Substitutions in a nanobody designed against a Nannocystis DUF4180 protein

The target is a DUF4180 domain-containing protein from Nannocystis.

Target sequence, possibly one domain of the protein: MTAPQLRQIGATQILVLPDTGPSIGTVDDAIQLIGDASGSGADTVVIPVARLHSDFLVLRTRMAGEFTQKFVIYQRRLVLLGDLSLALIDSDALRDYVREANRGDSVWFFADWPELERRLAGDPG

Starting nanobody, numbered sequentially like the target: QVQLQESGGGLVQAGGSLRLSCAASGSISSIDDMGWYRQAPGKEREFVAGIILGSFTYYADSVKGRFTISRDNAKNTVYLQMNSLKPEDTAVYYCAVWLEYFGASLANNDDSADYWGQGTQVTVSS

Co-folded model of the target and the binder:
Amino acid sequence: MTAPQLRQIGATQILVLPDTGPSIGTVDDAIQLIGDASGSGADTVVIPVARLHSDFLVLRTRMAGEFTQKFVIYQRRLVLLGDLSLALIDSDALRDYVREANRGDSVWFFADWPELERRLAGDPG
Amino acid sequence: QVQLQESGGGLVQAGGSLRLSCAASGSISSIDDMGWYRQAPGKEREFVAGIILGSFTYYADSVKGRFTISRDNAKNTVYLQMNSLKPEDTAVYYCAVWLEYFGASLANNDDSADYWGQGTQVTVSS
């Protein structure tokens, strides 16, 4: 798969990025994705964690913070989807960030698609 | 206080399967992570598998591809599906719960869990 796809879960329209492609992490990337979501009627963007720039989850770089802030400002939900187990084991700061993000409605971290489906089906959290 | 109850252990031939369960009860609202350790006779307790923040699974190298950890959040129950069992998997298996810092325990392979089950025996005959 080389292009984003639209998917729907209930009332939620989702722009799903492919597993392969250029790394993602800059503010310019966020603005482009928000524009793509707006143009396709999606309120949620799913980015596979394999697409993230290697510094994205290194919180002292501020890359994740600046990227995710754009989604909050432009009122689009961001979902980072994939295996974060090793990163979470290595960083207490990332663990805290993911825990707090998942308690809210703007930025979510899940290991797989079924967990996203369960979250959207009715348990805010 | 959190109480943990394991079940599902027993005797099985090599190549067989077992499914362990661990049900948590009591003051369960603050559980972040759940997992499994095992201790063979004469050995130190070792990590087997865990679920981090309710979502992200992590496995010891010796069980990857053979064991699967899963969780039923409504029942506060964690499961360990053990396939392709080997005699070296013989041990007492302990359910473990962390209220906060699971990752530090995994990184050091220490047994600093906040709560432990009583253990369930798994015996794999050759």

Every structure and outcome here came from comparing computed predictions, and none was measured.

Trial 1 made F56V in the binder's CDR2, and the model judged the variant far less likely to bind than the starting design, the first incumbent. F56 had rested against target L84, S85, L88, F109, F110 and A111, a largely nonpolar patch where loops, a helix and a strand meet. Valine is also nonpolar, but probably too short to cover it, and the variant could not be placed reliably.

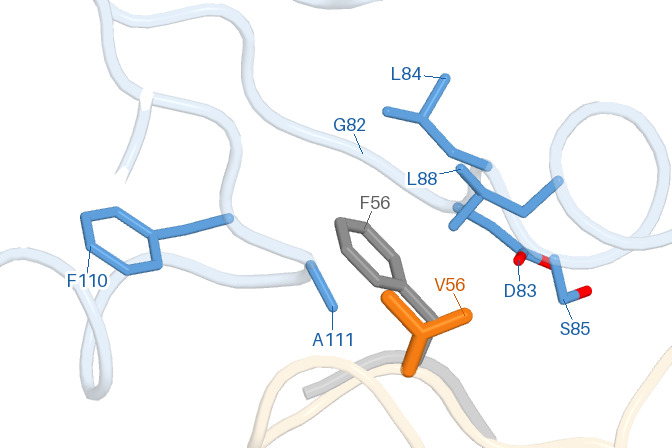
F56V laid onto the earlier pose, with the old side chain gray, the new one orange and target residues, including L84, L88 and F110, blue. Only one of the repeated predictions is pictured each time, with dashes for its possible hydrogen bonds; the text goes by what most predictions agree on, which may be fewer bonds.

Trial 2 tried F56Y, which was also much less likely to bind, by the model. Tyrosine keeps the ring that lay against target L88 and F110, yet no dependable pose emerged. The patch may accommodate the added hydroxyl poorly.

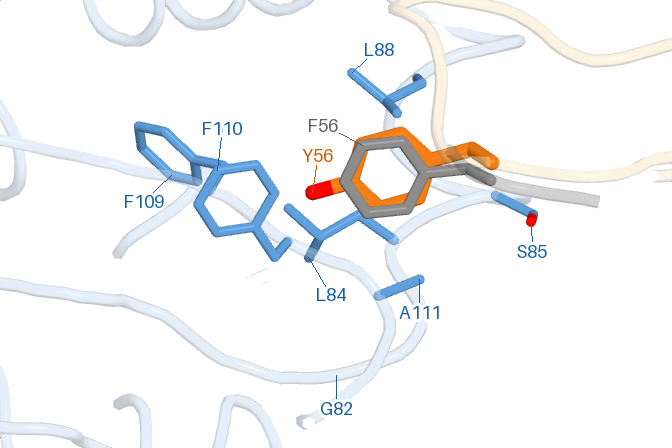
F56Y beside target L84, L88, F109 and F110.

With L53G in trial 3, the predicted likelihood of binding fell steeply. This CDR2 leucine had nestled among the target's helical residues L88, R95, V98 and R99. Arginine has a hydrocarbon stem beneath its charged tip, so it can make a good neighbor for leucine. Glycine presumably left that space empty, and the binder's position became uncertain.

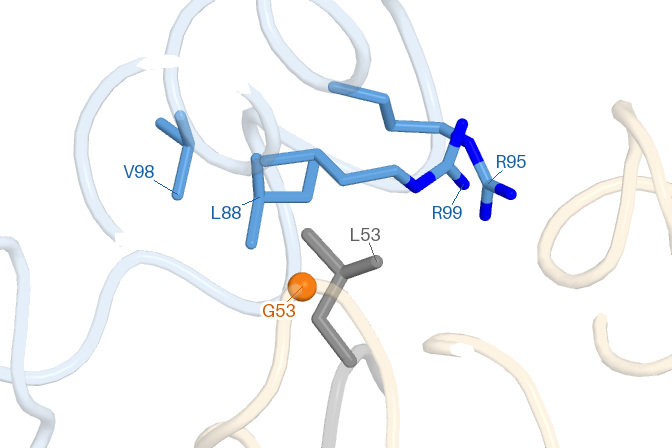
L53G with target L88, R95, V98 and R99.

Trial 4 introduced D33E in CDR1, and the model rated binding far less likely. Binder D33 had formed a salt bridge with target R95, whereas the variant found no trustworthy placement. Glutamate keeps the charge but is one carbon longer, suggesting that the position of the carboxylate mattered.

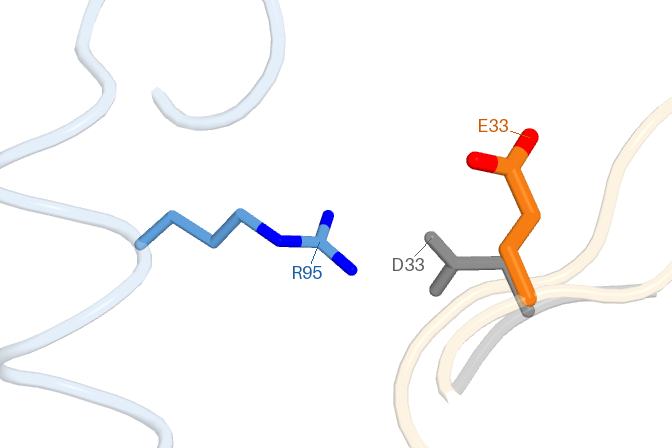
D33E laid onto the earlier pose near target R95.

In trial 5, L53D left the binder much less likely to bind in the prediction. An acid near target R95 and R99 might seem attractive, but the leucine had also touched L88 and V98. Burying a charge against such nonpolar groups is costly, which may explain why the model settled on no clear arrangement.

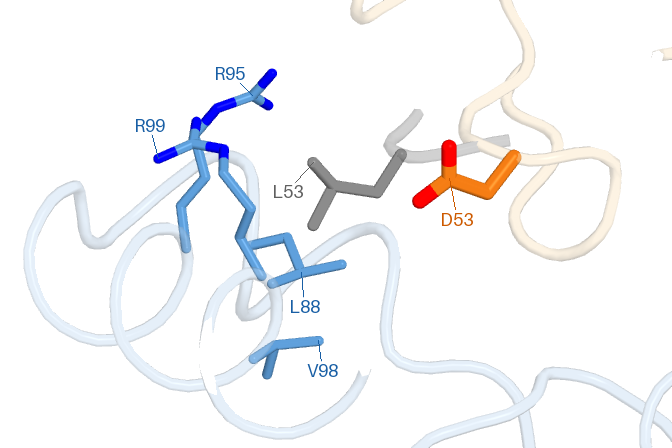
L53D laid onto the earlier pose among target L88, R95, V98 and R99.

Trial 6 made F56D, and by the model binding was again far less likely. The ring that had covered target L84, L88 and F110 gave way to a short, charged group, and the pose became unreliable. Alongside valine and tyrosine, this suggested a site needing both bulk and nonpolar character.

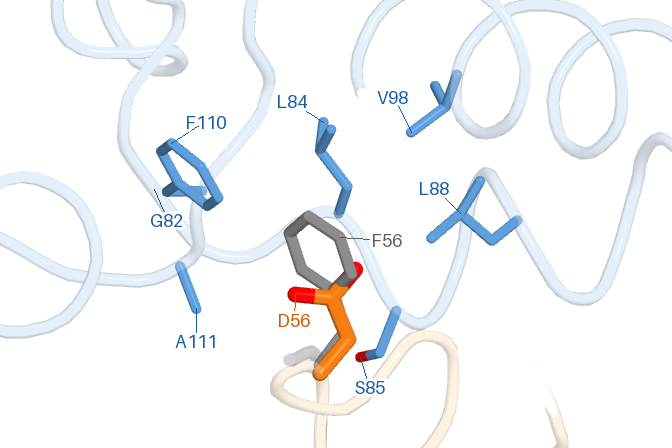
F56D laid onto the earlier pose by target L84, L88, V98 and F110.

G103L, in CDR3, was the substitution in trial 7, and it made predicted binding much less likely. The glycine had only grazed target I89 and R95, so lost contacts hardly explain the variant's uncertain placement. Leucine may have crowded the interface, or the loop may need a backbone shape that glycine adopts more easily.

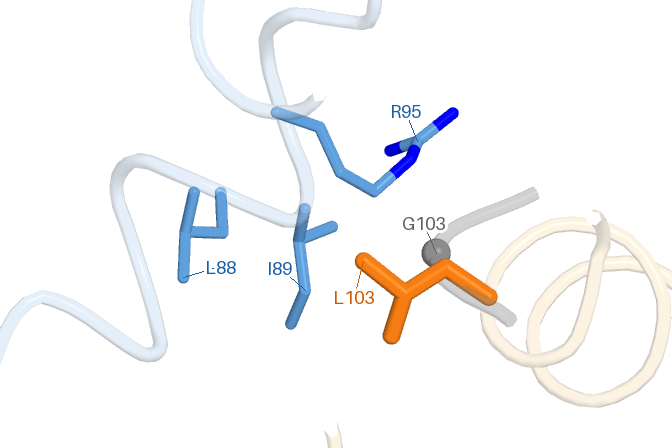
G103L near target L88, I89 and R95.

Trial 8 tested E100N in the binder's CDR3, and the variant was about as likely to bind as the incumbent, by the model. Glutamate and asparagine both hydrogen-bonded to target R95 through their backbone, so the side-chain charge apparently mattered little in this design. The substitution was not kept.

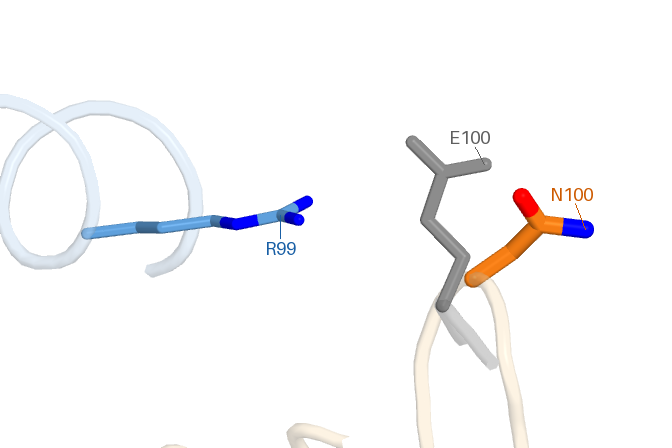
Binder substitution E100N near target R99.

For L53S, in trial 9, the model found binding far less likely. The leucine's contacts with target L88, R95, V98 and R99 were replaced by no credible pose. Serine, like glycine and aspartate, lacks a sizeable hydrocarbon group, the simplest explanation for all three results.

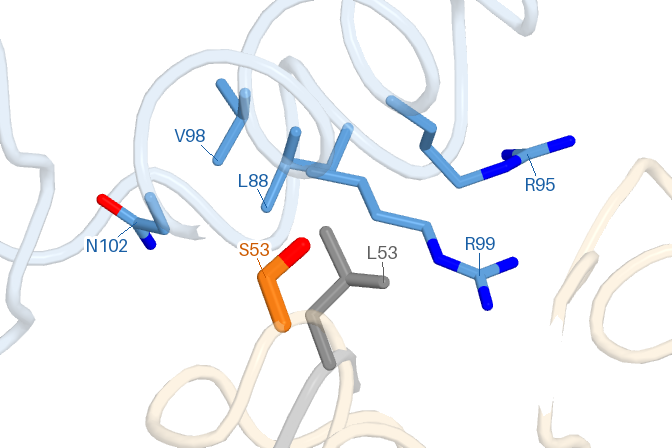
L53S with target L88, R95, V98, R99 and N102.

Trial 10 made L106H in CDR3, and this variant was more likely to bind, by the model. Leucine had leaned on target I89, while histidine lay against R95, where a flat ring can suit arginine's planar tip. Elsewhere, binder E100 gained contact with target R99 and a salt bridge to R103, though it also came near the target's like-charged E100. The benefit may therefore have come from a resettling of the loop as much as from histidine's own contact. The variant became the incumbent.

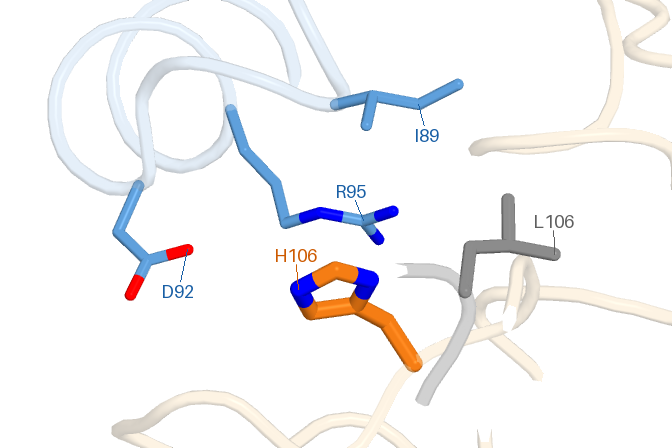
L106H near target I89, D92 and R95, with the old binder laid onto the new pose.

In trial 11, N108I, also in CDR3, raised the predicted likelihood of binding over that incumbent. Asparagine had merely brushed target I89, and isoleucine made no consistent contact with the target, so the contacts do not explain the gain. An effect on the loop's own shape is possible. The new incumbent carried both L106H and N108I.

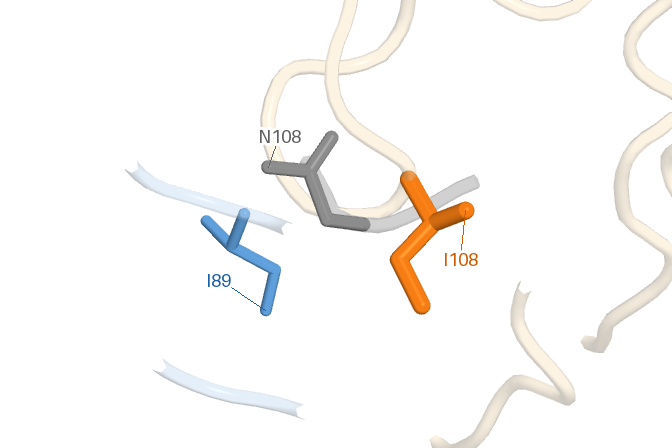
N108I near target I89.

Trial 12 introduced D33A, which the model considered far less likely to bind. Alanine cannot form the salt bridge to target R95, and the variant had no well-defined position. Together with D33E, this implied that the site needed a negative charge at aspartate's particular reach.

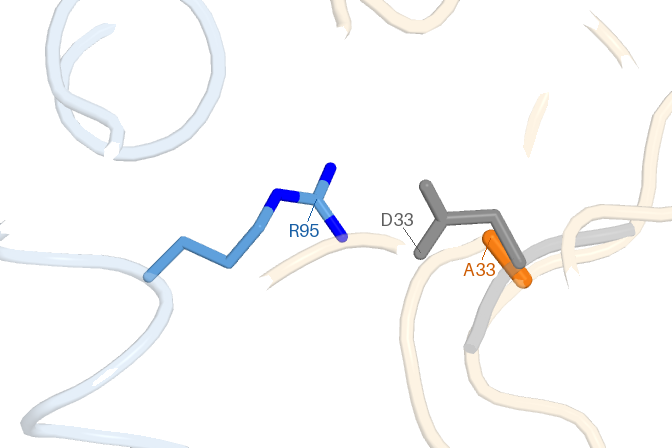
D33A laid onto the earlier pose near target R95.

Trial 13 repeated F56Y on the current incumbent, and binding was much less likely in the model's estimate. This time the ring kept phenylalanine's contacts, reached target D83 as well, and tyrosine formed a hydrogen bond to the backbone of F110. These added contacts do not account for the drop. Perhaps the bond failed to repay the cost of removing water from the hydroxyl. A richer set of contacts need not mean a better design.

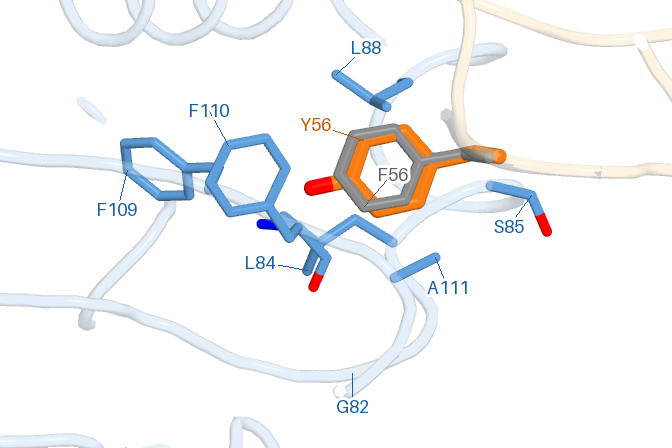
F56Y against target L84, L88, F109, F110 and A111.

With S105E in trial 14, the design was less likely to bind, by the model. This CDR3 serine had hydrogen-bonded to target D92 through both backbone and side chain, and glutamate retained only the backbone bond. Losing the hydroxyl and placing one acid beside another probably both contributed.

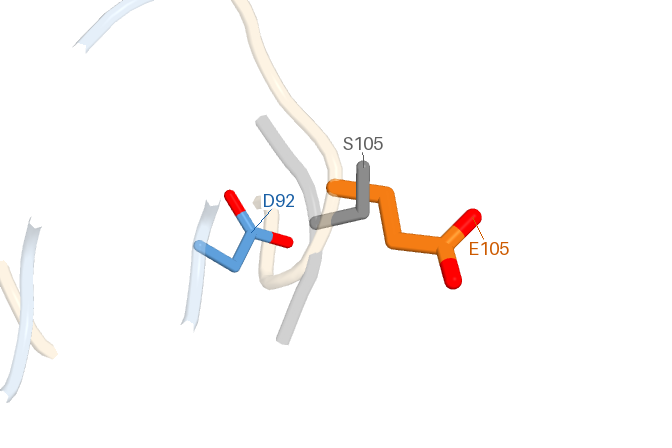
S105E next to target D92.

Trial 15 made E100G in the binder, and predicted binding became far less likely. In the incumbent, this glutamate lay along target R99 and paired with R103, despite the nearby target E100. Glycine offered neither interaction, may have loosened the loop, and gave no reliable pose. The harmless E100N had been tested before those contacts appeared, so the side chain may have become important only afterward.

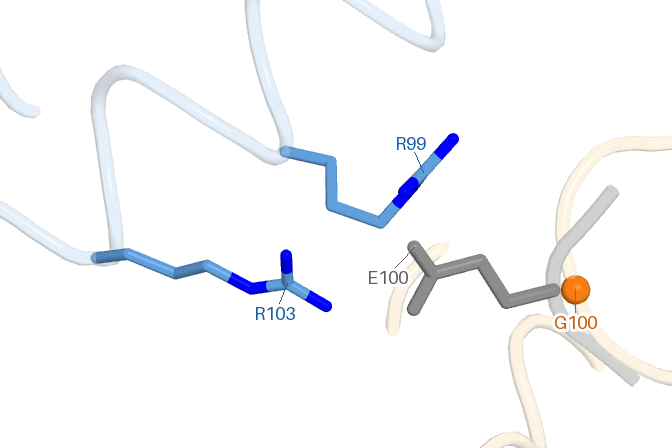
Binder substitution E100G near target R99 and R103.

I52W, in CDR2, was tested in trial 16 and came out much less likely to bind, by the model. Isoleucine had fitted against S85, L88 and I89 on a target helix. Tryptophan is nonpolar too, but was probably too bulky for the space, and the binder could not be positioned with confidence.

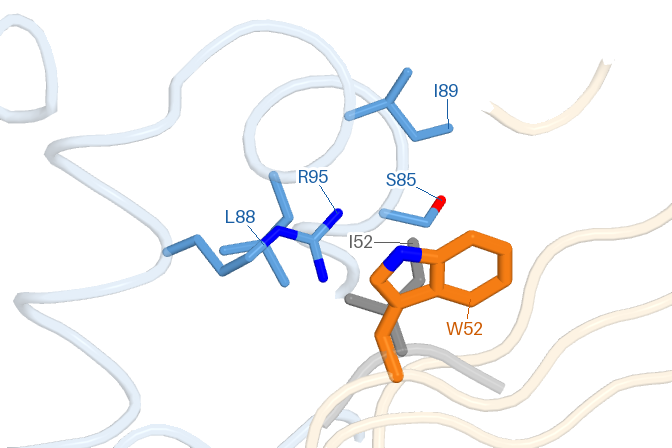
I52W with target S85, L88, I89 and R95.

Trial 17 made E100F in the binder, and the model put the likelihood of binding far below the incumbent's. Phenylalanine could in principle lie along target R99, but it cannot replace the salt bridge to R103, and no convincing pose was found. With glycine and asparagine, this pointed to a preference for a polar side chain of moderate size.

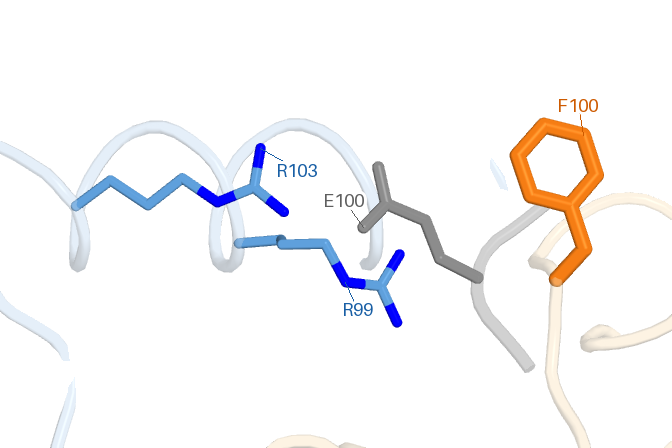
Binder substitution E100F near target R99 and R103.

The best design overall was the incumbent from trial 11, carrying L106H and N108I. By the model, it was far more likely to bind than the starting design, although its interface was predicted with only moderate confidence.

Final sequence: QVQLQESGGGLVQAGGSLRLSCAASGSISSIDDMGWYRQAPGKEREFVAGIILGSFTYYADSVKGRFTISRDNAKNTVYLQMNSLKPEDTAVYYCAVWLEYFGASHAINDDSADYWGQGTQVTVSS

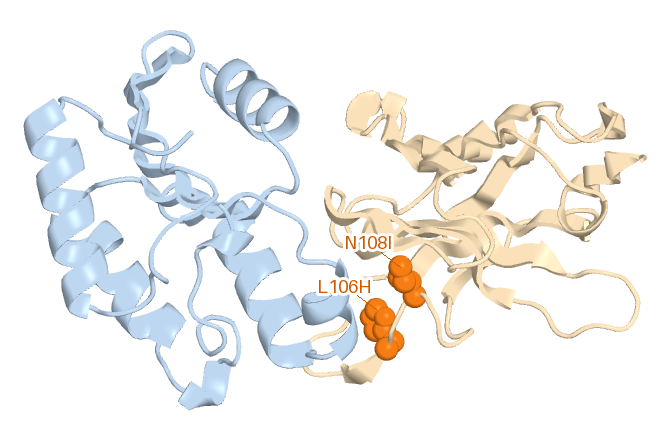
The whole final complex, with the target pale blue, the binder pale orange and the side chains that differ from the start as orange spheres.

The predictions favored a closely fitted nonpolar core in CDR2: phenylalanine at binder position 56 over the target patch around L88 and F110, leucine at 53 between L88, V98 and the arginine stems, and the compact isoleucine at 52. Around it, they favored binder D33 paired with target R95, a polar residue at 100, here glutamate reaching R103, glycine at 103 with its backbone bonded to D96, and serine at 105 bonded to D92. H106 and I108 helped, perhaps indirectly, since neither was among the final design's main contacts. Other contacts were present but never varied: binder D32 with target R95 and R99, S55 with A111 and E115, and Y58 with S85, L86 and I89.

The changes to avoid, by these predictions, were smaller or more polar side chains at binder positions 53 and 56, added bulk at 52 or 103, an acid at 105, and glycine or phenylalanine at 100. Even the conservative D33E and F56Y were strongly disfavored, suggesting that this target asks for precise shape as well as suitable chemistry.